Sequence edits in a minibinder against a DUF6966 domain-containing protein

The target is a DUF6966 domain-containing protein from Gammaproteobacteria.

Target sequence: MTNPQNQLNELIAHLAALTDILALDPDSHWGTHFRNCLATARALAGSSHVGDELTGLACSVMSVYGGMGSFNDYAPWQNGRFIAGMESLDEASNRVYMAAQAIRLRDATDVD

Starting binder sequence: NAEVDVIRRFFRKRFERMPFYAEQAGGDEDERRALRDFIRRFRREMYEVAANLPDDDRDDMEREADRELDRILDRIEAAAA

The predicted pose of the binder on its target:
């Protein structure tokens, strides 16, 4: 059983990795979203009430994974050229999604 | 070629999501219009990327783009009829 602090630490690690990759495309709006999520996650890690806000953070992270035009459709190329250094983008993105989803699934099993 | 393999993987994931987008649009005319516009932009993007690849890879990628995206556009038109 993974406690909220461990889940948050995993999410922070994956958010940091993804934001580092997205920084290679400074014109991308997605980098701003994930940087904001990362900042929120780090602030929460320093607090005494991680469990109360962890699901809200996970939902915010996951809010950009969706249908047409979402982060799932982000293309790592500029002027027809793949952006060097983004080879692991899909893997990094998936790790963020999975970490956020694990947080949400834990709360889903706490049905009232 | 490692770069070509990465690019093909990104395109393949896009093709796999297109039927889901078409299902989400359903009978909504605004959503179908948005999806058609998205597909046209995506095809242009694929051609731009393909133009920077070796000749055989470019030709293969252009054929794949035309085949897959035309198939999805045909499904959208058939469903709207």
């Amino acid at each position: 059983m993974t406690n909220p602090q461990n889940q948050l630490n995993e999410l922070i690690a994956h958010l940091a990795a993804l934001t580092d990759i997205l920084a290679l495309d400074p014109d991308s709006h997605w980098g701003t979203h994930f940087r904001n999520c990362l900042a929120t996650a780090r602030a929460l890690a320093g607090s005494s009430h991680v469990g109360d806000e962890l699901t809200g953070l996970a939902c915010s992270v996951m809010s950009v994974y969706g249908g047409m035009g979402s982060f799932n459709d982000y293309a790592p190329w500029q002027n027809g050229r793949f952006i060097a250094g983004m080879e692991s983008l899909d893997e990094a993105s998936n790790r963020v999604y999975m970490a956020a989803q694990a947080i949400r699934l834990r709360d889903a099993t706490d049905v009232d | 070629n490692a770069e070509v393999d990465v690019i093909r993987r990104f395109f393949r994931k896009r093709f796999e999501r297109m039927p889901f987008y078409a299902e989400q649009a359903g009978g909504d005319e605004d959503e179908r219009r948005a999806l058609r516009d998205f597909i046209r932009r995506f095809r242009r993007e694929m051609y731009e990327v393909a133009a920077n690849l070796p000749d055989d890879d470019r030709d293969d990628m252009e054929r794949e783009a035309d085949r897959e995206l035309d198939r999805i556009l045909d499904r959208i038109e058939a469903a709207a009829a």

All structures and outcomes described here come from computation, and no affinity has been measured.

Round 1. Glu3Tyr + Phe42Ala is predicted to improve binding. In the binder's first helix, Glu3 only grazes target Phe82, whereas Tyr3 lies against both Phe82 and Glu87. Position 42, in the second helix, makes no lasting target contact with either side chain. Binder Phe10 also shifts from target Phe82, Leu89 and Asp90 toward Tyr74 and Ala75. An aromatic ring plausibly suits this partly hydrophobic, partly acidic patch better than a carboxylate does, although the effects of the two edits cannot be separated. Both enter the working design.

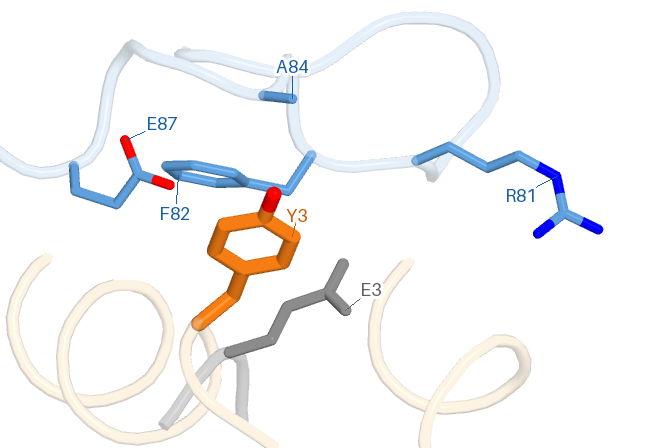
Glu3Tyr beside target Arg81, Phe82, Ala84 and Glu87, with the old side chain in gray, the new one in orange and target residues in blue. Each close-up shows one of several predicted models, with close polar atoms joined by dashes; only those that persist from model to model count as bonds in the text.

Round 2. With Gln24Glu, predicted affinity decreases. This position in the first helix only brushes target Gly67, before and after the edit, and binder Tyr3 gains a hydrogen bond to the backbone of target Phe82. These contacts do not explain the decline. Added negative charge may be unfavorable near an acidic target, and the working design keeps Gln24.

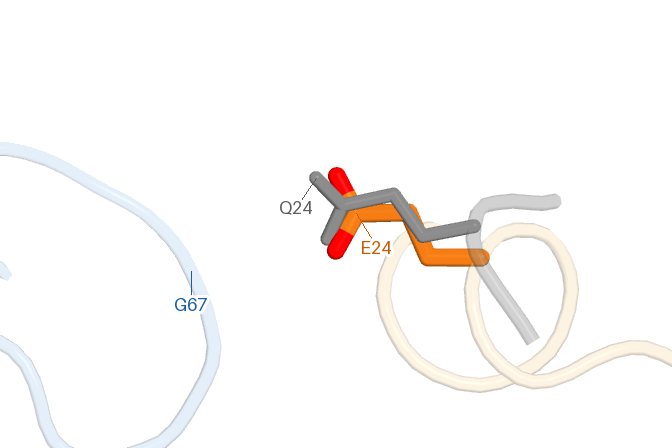
Gln24Glu near target Gly67.

Round 3. Tyr3Ile + Phe38Val is inferior to the working design by the score. Ile3 still meets target Phe82 but no longer reaches Glu87. In the second helix, Phe38 spans target Met68 and Asp73, while Val38 touches only Met68. Each edit replaces a ring with a smaller branched side chain, so reduced surface coverage is a likely cause, with either position possibly responsible. Neither edit is retained.

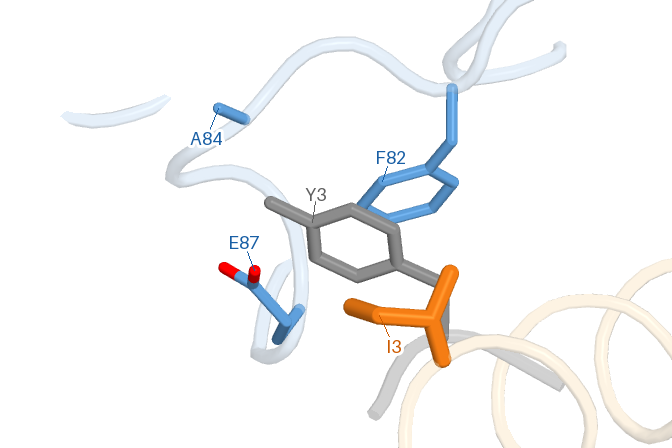
Tyr3Ile with target Phe82, Ala84 and Glu87.

Round 4. Phe11Met is predicted to be advantageous. Phe11, in the first helix, rests against target Trp77, which Met11 hardly touches, so the direct contact does not account for the gain. Nearby, binder Arg9 picks up a hydrogen bond to the backbone of target Glu87 and a salt bridge with Asp90, and binder Phe10 moves from target Tyr74 and Ala75 back to Leu89. The slimmer, more flexible methionine may let the helix settle more favorably. Met11 joins the working design.

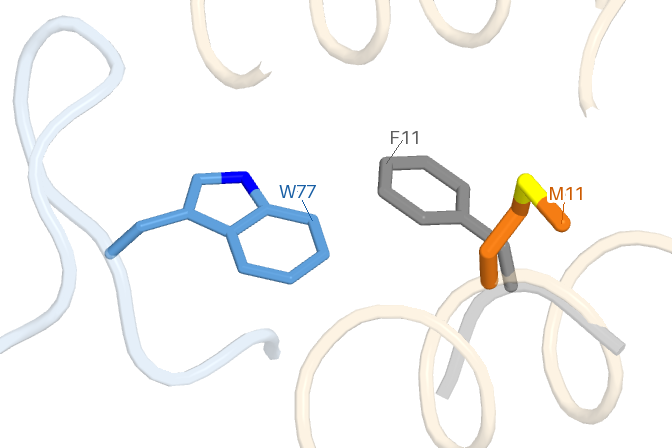
Phe11Met next to target Trp77.

Round 5. Arg9Asn is predicted to impair binding severely. The arginine's hydrogen bond to the target Glu87 backbone and its salt bridge with Asp90 give way to a marginal contact with Asp90. Binder Phe10 also loses contact with Asp90, and binder Glu45 loses a hydrogen bond to target Trp77. Asparagine is short and neutral, which suggests that this acidic site calls for the reach and positive charge of arginine. Arg9 stays.

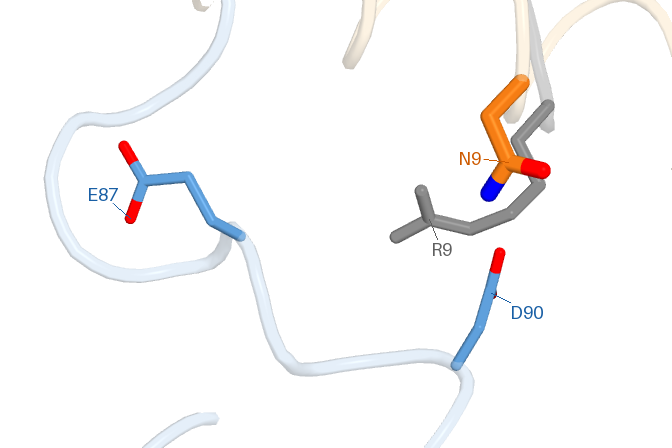
Arg9Asn opposite target Glu87 and Asp90.

Round 6. Val49Thr lowers predicted affinity sharply. Val49, in the second helix, sits against target Trp77 and Gly80, but Thr49 keeps only Trp77. Hydrogen bonds from binder Arg14 to the target Asp73 backbone and from binder Glu45 to target Trp77 also disappear. Threonine has nearly the shape of valine, with a hydroxyl in place of a methyl, so this spot appears to need a fully nonpolar surface. The edit is dropped.

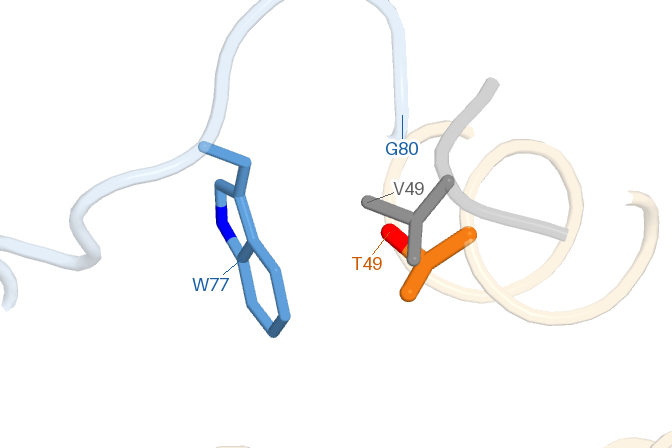
Val49Thr with target Trp77 and Gly80.

Round 7. For Arg17Ser, predicted affinity is lower than that of the working design. Arg17 extends from the first helix to lie along target Asn72, whereas serine makes only glancing contact with Asn72 and Asp73. Binder Met46 also comes away from target Trp77. New contacts, including a hydrogen bond from binder Tyr21 to the target Gly67 backbone, do not compensate. Serine is probably too short to cover this polar, acidic region, and Arg17 is kept.

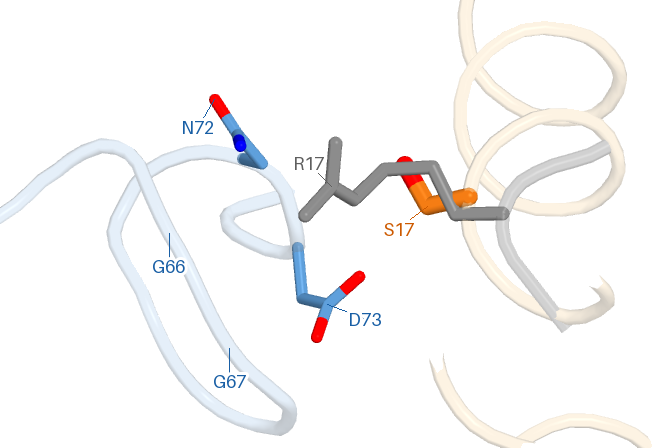
Arg17Ser with target Gly66, Gly67, Asn72 and Asp73.

Round 8. Arg40Asp + Asp55Pro is superior by the score. Neither position 40, in the second helix, nor position 55, in the third, contacts the target persistently in either form. Elsewhere, binder Phe10 gains target Phe82 and Glu87, and binder Lys13 gains target Asp90. Binder Ile7 leaves target Trp77, and binder Arg14 loses its hydrogen bond to the target Asp73 backbone. The benefit is presumably indirect. Proline can stabilize the start of a helix, for example, but neither edit is tested alone. Both are carried forward.

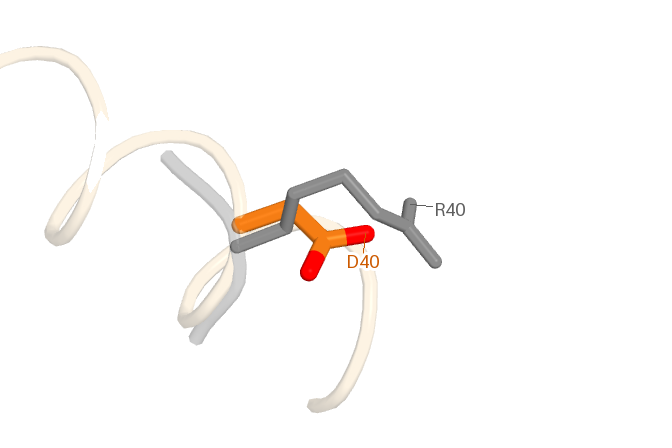
Arg40Asp, with no target residue close enough to be drawn.

Round 9. Tyr3Phe + Met46Ala is predicted to be damaging. In the working design, Tyr3 both touches target Phe82 and hydrogen-bonds to its backbone. Phe3 contacts Phe82, Ala84 and Glu87 but, lacking the hydroxyl, gives up that bond. In the second helix, the change to alanine removes the contact between Met46 and target Trp77. Either loss could outweigh the broader packing of Phe3, and the pair is discarded.

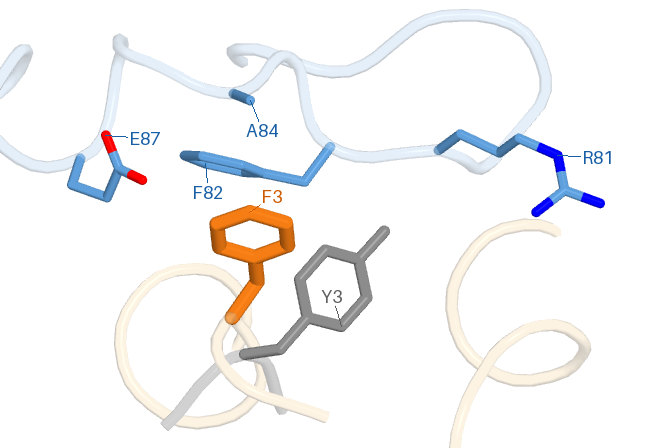
Tyr3Phe among target Arg81, Phe82, Ala84 and Glu87.

Round 10. With Met46Glu + Glu62Arg, predicted affinity decreases. Glu46 fails to maintain the methionine's contact with target Trp77, while position 62, in the third helix, has no stable target contact before or after. Hydrogen bonds from binder Tyr3 to the target Phe82 backbone and from binder Asn52 to target Arg81 are also lost. A carboxylate is likely a poor substitute for methionine against an indole ring, though Arg62 may contribute. The working design is unchanged.

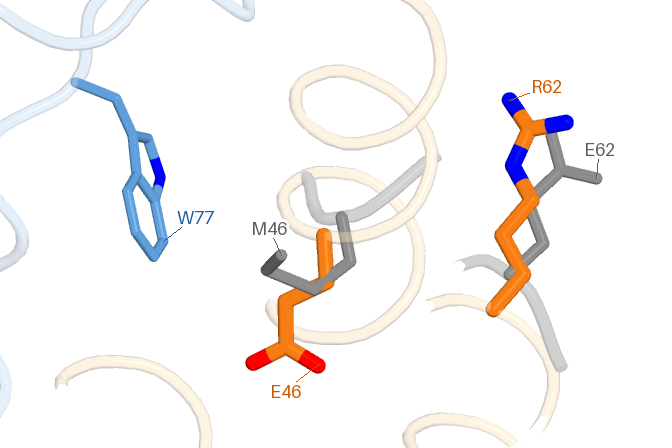
Met46Glu and Glu62Arg, shown with target Trp77.

Round 11. Arg9Gln + Arg17Val is far inferior by the score. The variant cannot be placed on the target with confidence, so its contacts are unknown. It removes Arg9, which engages target Glu87 and Asp90, and Arg17, which touches target Asn72 and hydrogen-bonds to the Gly66 backbone. The result agrees with rounds 5 and 7, where shorter, neutral residues at these positions each lower predicted affinity. Both arginines remain.

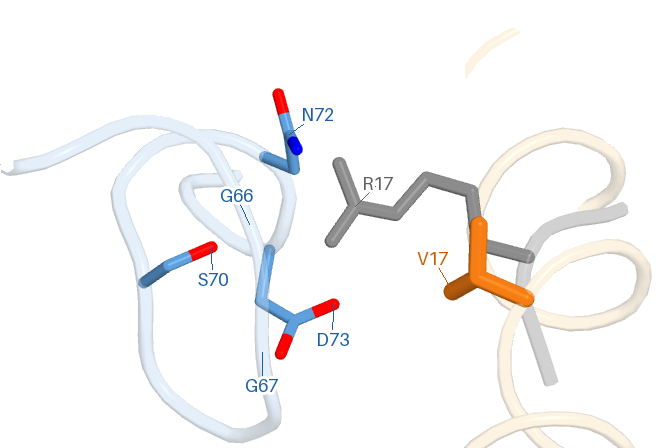
Arg17Val with target Gly66, Gly67, Ser70, Asn72 and Asp73.

Round 12. Val6Glu + Met11Phe is predicted to be highly damaging. In the first helix, Val6 contacts target Phe82 and Glu87, but Glu6 retains only Phe82, perhaps because the two glutamates repel each other. Phe11 restores close packing with target Trp77. Meanwhile, binder Arg9 loses its hydrogen bond to the target Glu87 backbone, and binder Phe10 slips from target Glu87 and Leu89 toward Ala75. This partly reverses the changes seen in round 4, so both edits may contribute. Neither is adopted.

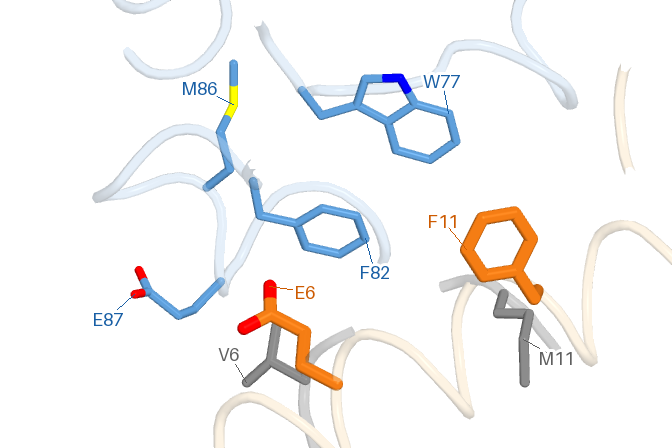
Val6Glu and Met11Phe with target Trp77, Phe82, Met86 and Glu87.

Round 13. For Ala34Tyr + Phe38Tyr, predicted affinity is much lower. Locally, these edits in the second helix add contacts: Tyr34 lies against target Met68, which alanine scarcely reaches, and Tyr38 keeps target Met68 and Asp73 while adding a hydrogen bond to Asp73. Farther away, binder Phe10 loses target Glu87, and binder Met46 loses target Trp77. The contacts do not readily explain so large a decline, although extra bulk near Met68 might disturb the overall fit. The working design keeps Ala34 and Phe38.

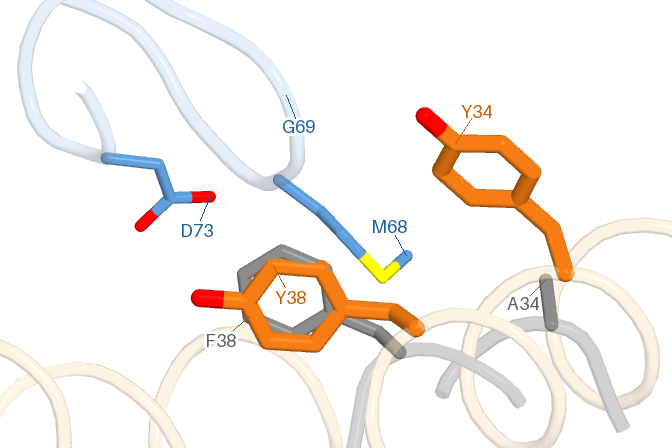
Ala34Tyr and Phe38Tyr beside target Met68, Gly69 and Asp73.

Round 14. Phe20Gln is predicted to be tolerated, scoring about the same as the working design. Neither side chain at this position in the first helix makes sustained contact with the target, which probably explains why an aromatic and a polar residue serve equally well. The edit offers no clear gain and is not carried forward.

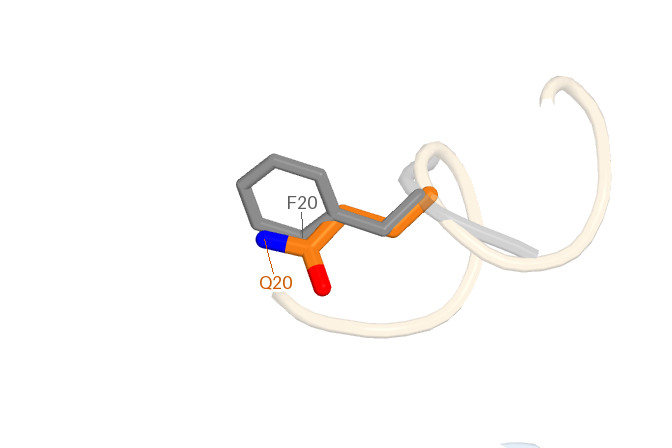
Phe20Gln, with no target residue near enough to be shown.

Round 15. Asp30Ala + Met46Glu is predicted to impair binding. Position 30, in the second helix, has no regular target contact with either residue. Glu46 only skims target Trp77, and binder Phe10 loses target Glu87. Together with rounds 9 and 10, this points to a role for methionine against Trp77, although position 46 is never changed alone. Both edits are set aside.

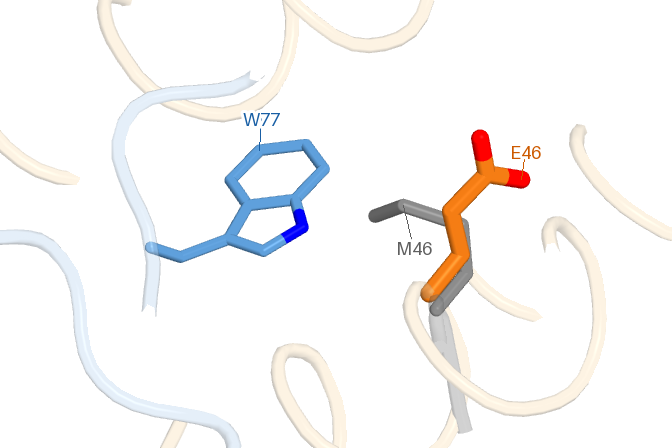
Met46Glu near target Trp77.

Round 16. With Leu35Lys + Asn52Phe, predicted affinity falls steeply. No reliable bound arrangement emerges, so only the original contacts can be described. Both positions lie in the second helix, where Leu35 rests on target Met68 and Asn52 hydrogen-bonds to target Arg81 and the Gly80 backbone. Lysine would bring charge to a hydrophobic contact, and a phenyl ring cannot reproduce the hydrogen bonding of an amide. Either mismatch could be responsible, and neither edit is kept.

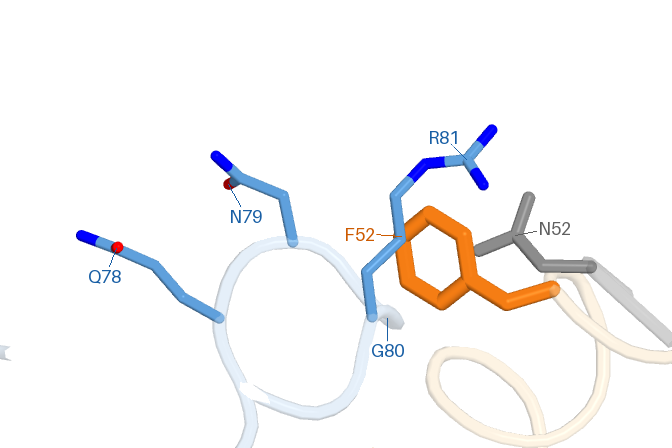
Asn52Phe with target Gln78, Asn79, Gly80 and Arg81, the variant being laid onto the earlier design's pose.

Round 17. Ile7Leu + Val49Ala is markedly inferior by the score. In the first helix, Ile7 contacts target Phe82, whereas Leu7 meets Trp77 instead. Ala49 keeps target Trp77 but loses Gly80, as Thr49 does in round 6. The salt bridge from binder Arg9 to target Asp90 and the hydrogen bond from binder Asn52 to target Arg81 also disappear. Side-chain shape therefore seems to matter alongside hydrophobicity, though the share of each edit is unresolved. The pair is not retained.

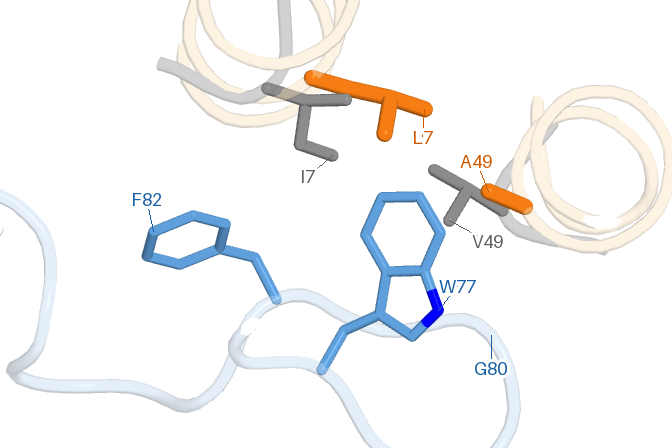
Ile7Leu and Val49Ala with target Trp77, Gly80 and Phe82.

The best design overall is the one reached in round 8, carrying Glu3Tyr + Phe11Met + Arg40Asp + Phe42Ala + Asp55Pro. It is far superior to the starting binder by the score, and its interface is predicted with confidence.

Final binder sequence: NAYVDVIRRFMRKRFERMPFYAEQAGGDEDERRALRDFIDRARREMYEVAANLPPDDRDDMEREADRELDRILDRIEAAAA

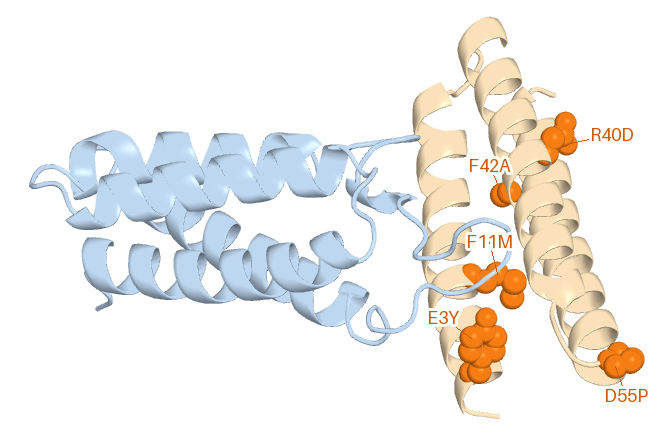
The whole final complex, with the target in pale blue, the binder in pale orange and side chains that differ from the start as orange spheres.

The predictions favor a binder that covers the target's exposed Trp77 and Phe82 with closely fitting, largely nonpolar side chains. Binder Tyr3, Val6 and Ile7 meet Phe82, with Tyr3 also bonding to its backbone, while binder Met46 and Val49 meet Trp77. Binder Phe10, which is never edited, spans both rings and reaches target Leu89. Methionine is preferred to phenylalanine at binder position 11, despite making less contact. At target Met68, the favored design uses Leu35 and Phe38, with its untested Tyr21 also hydrogen-bonding to target Asp73.

Around these patches, the predictions favor long, positively charged side chains: binder Arg9 toward target Glu87 and Asp90, and binder Arg17 toward target Gly66 and Asn72. The amide of binder Asn52 supplies hydrogen bonds at target Gly80 and Arg81. The clearest changes to avoid, each tested alone, are short neutral replacements for either arginine, a polar group at binder position 49 and glutamate at position 24. Paired edits also argue, less directly, against glutamate at binder positions 6 and 46 and against either shrinking or enlarging the side chains facing target Met68.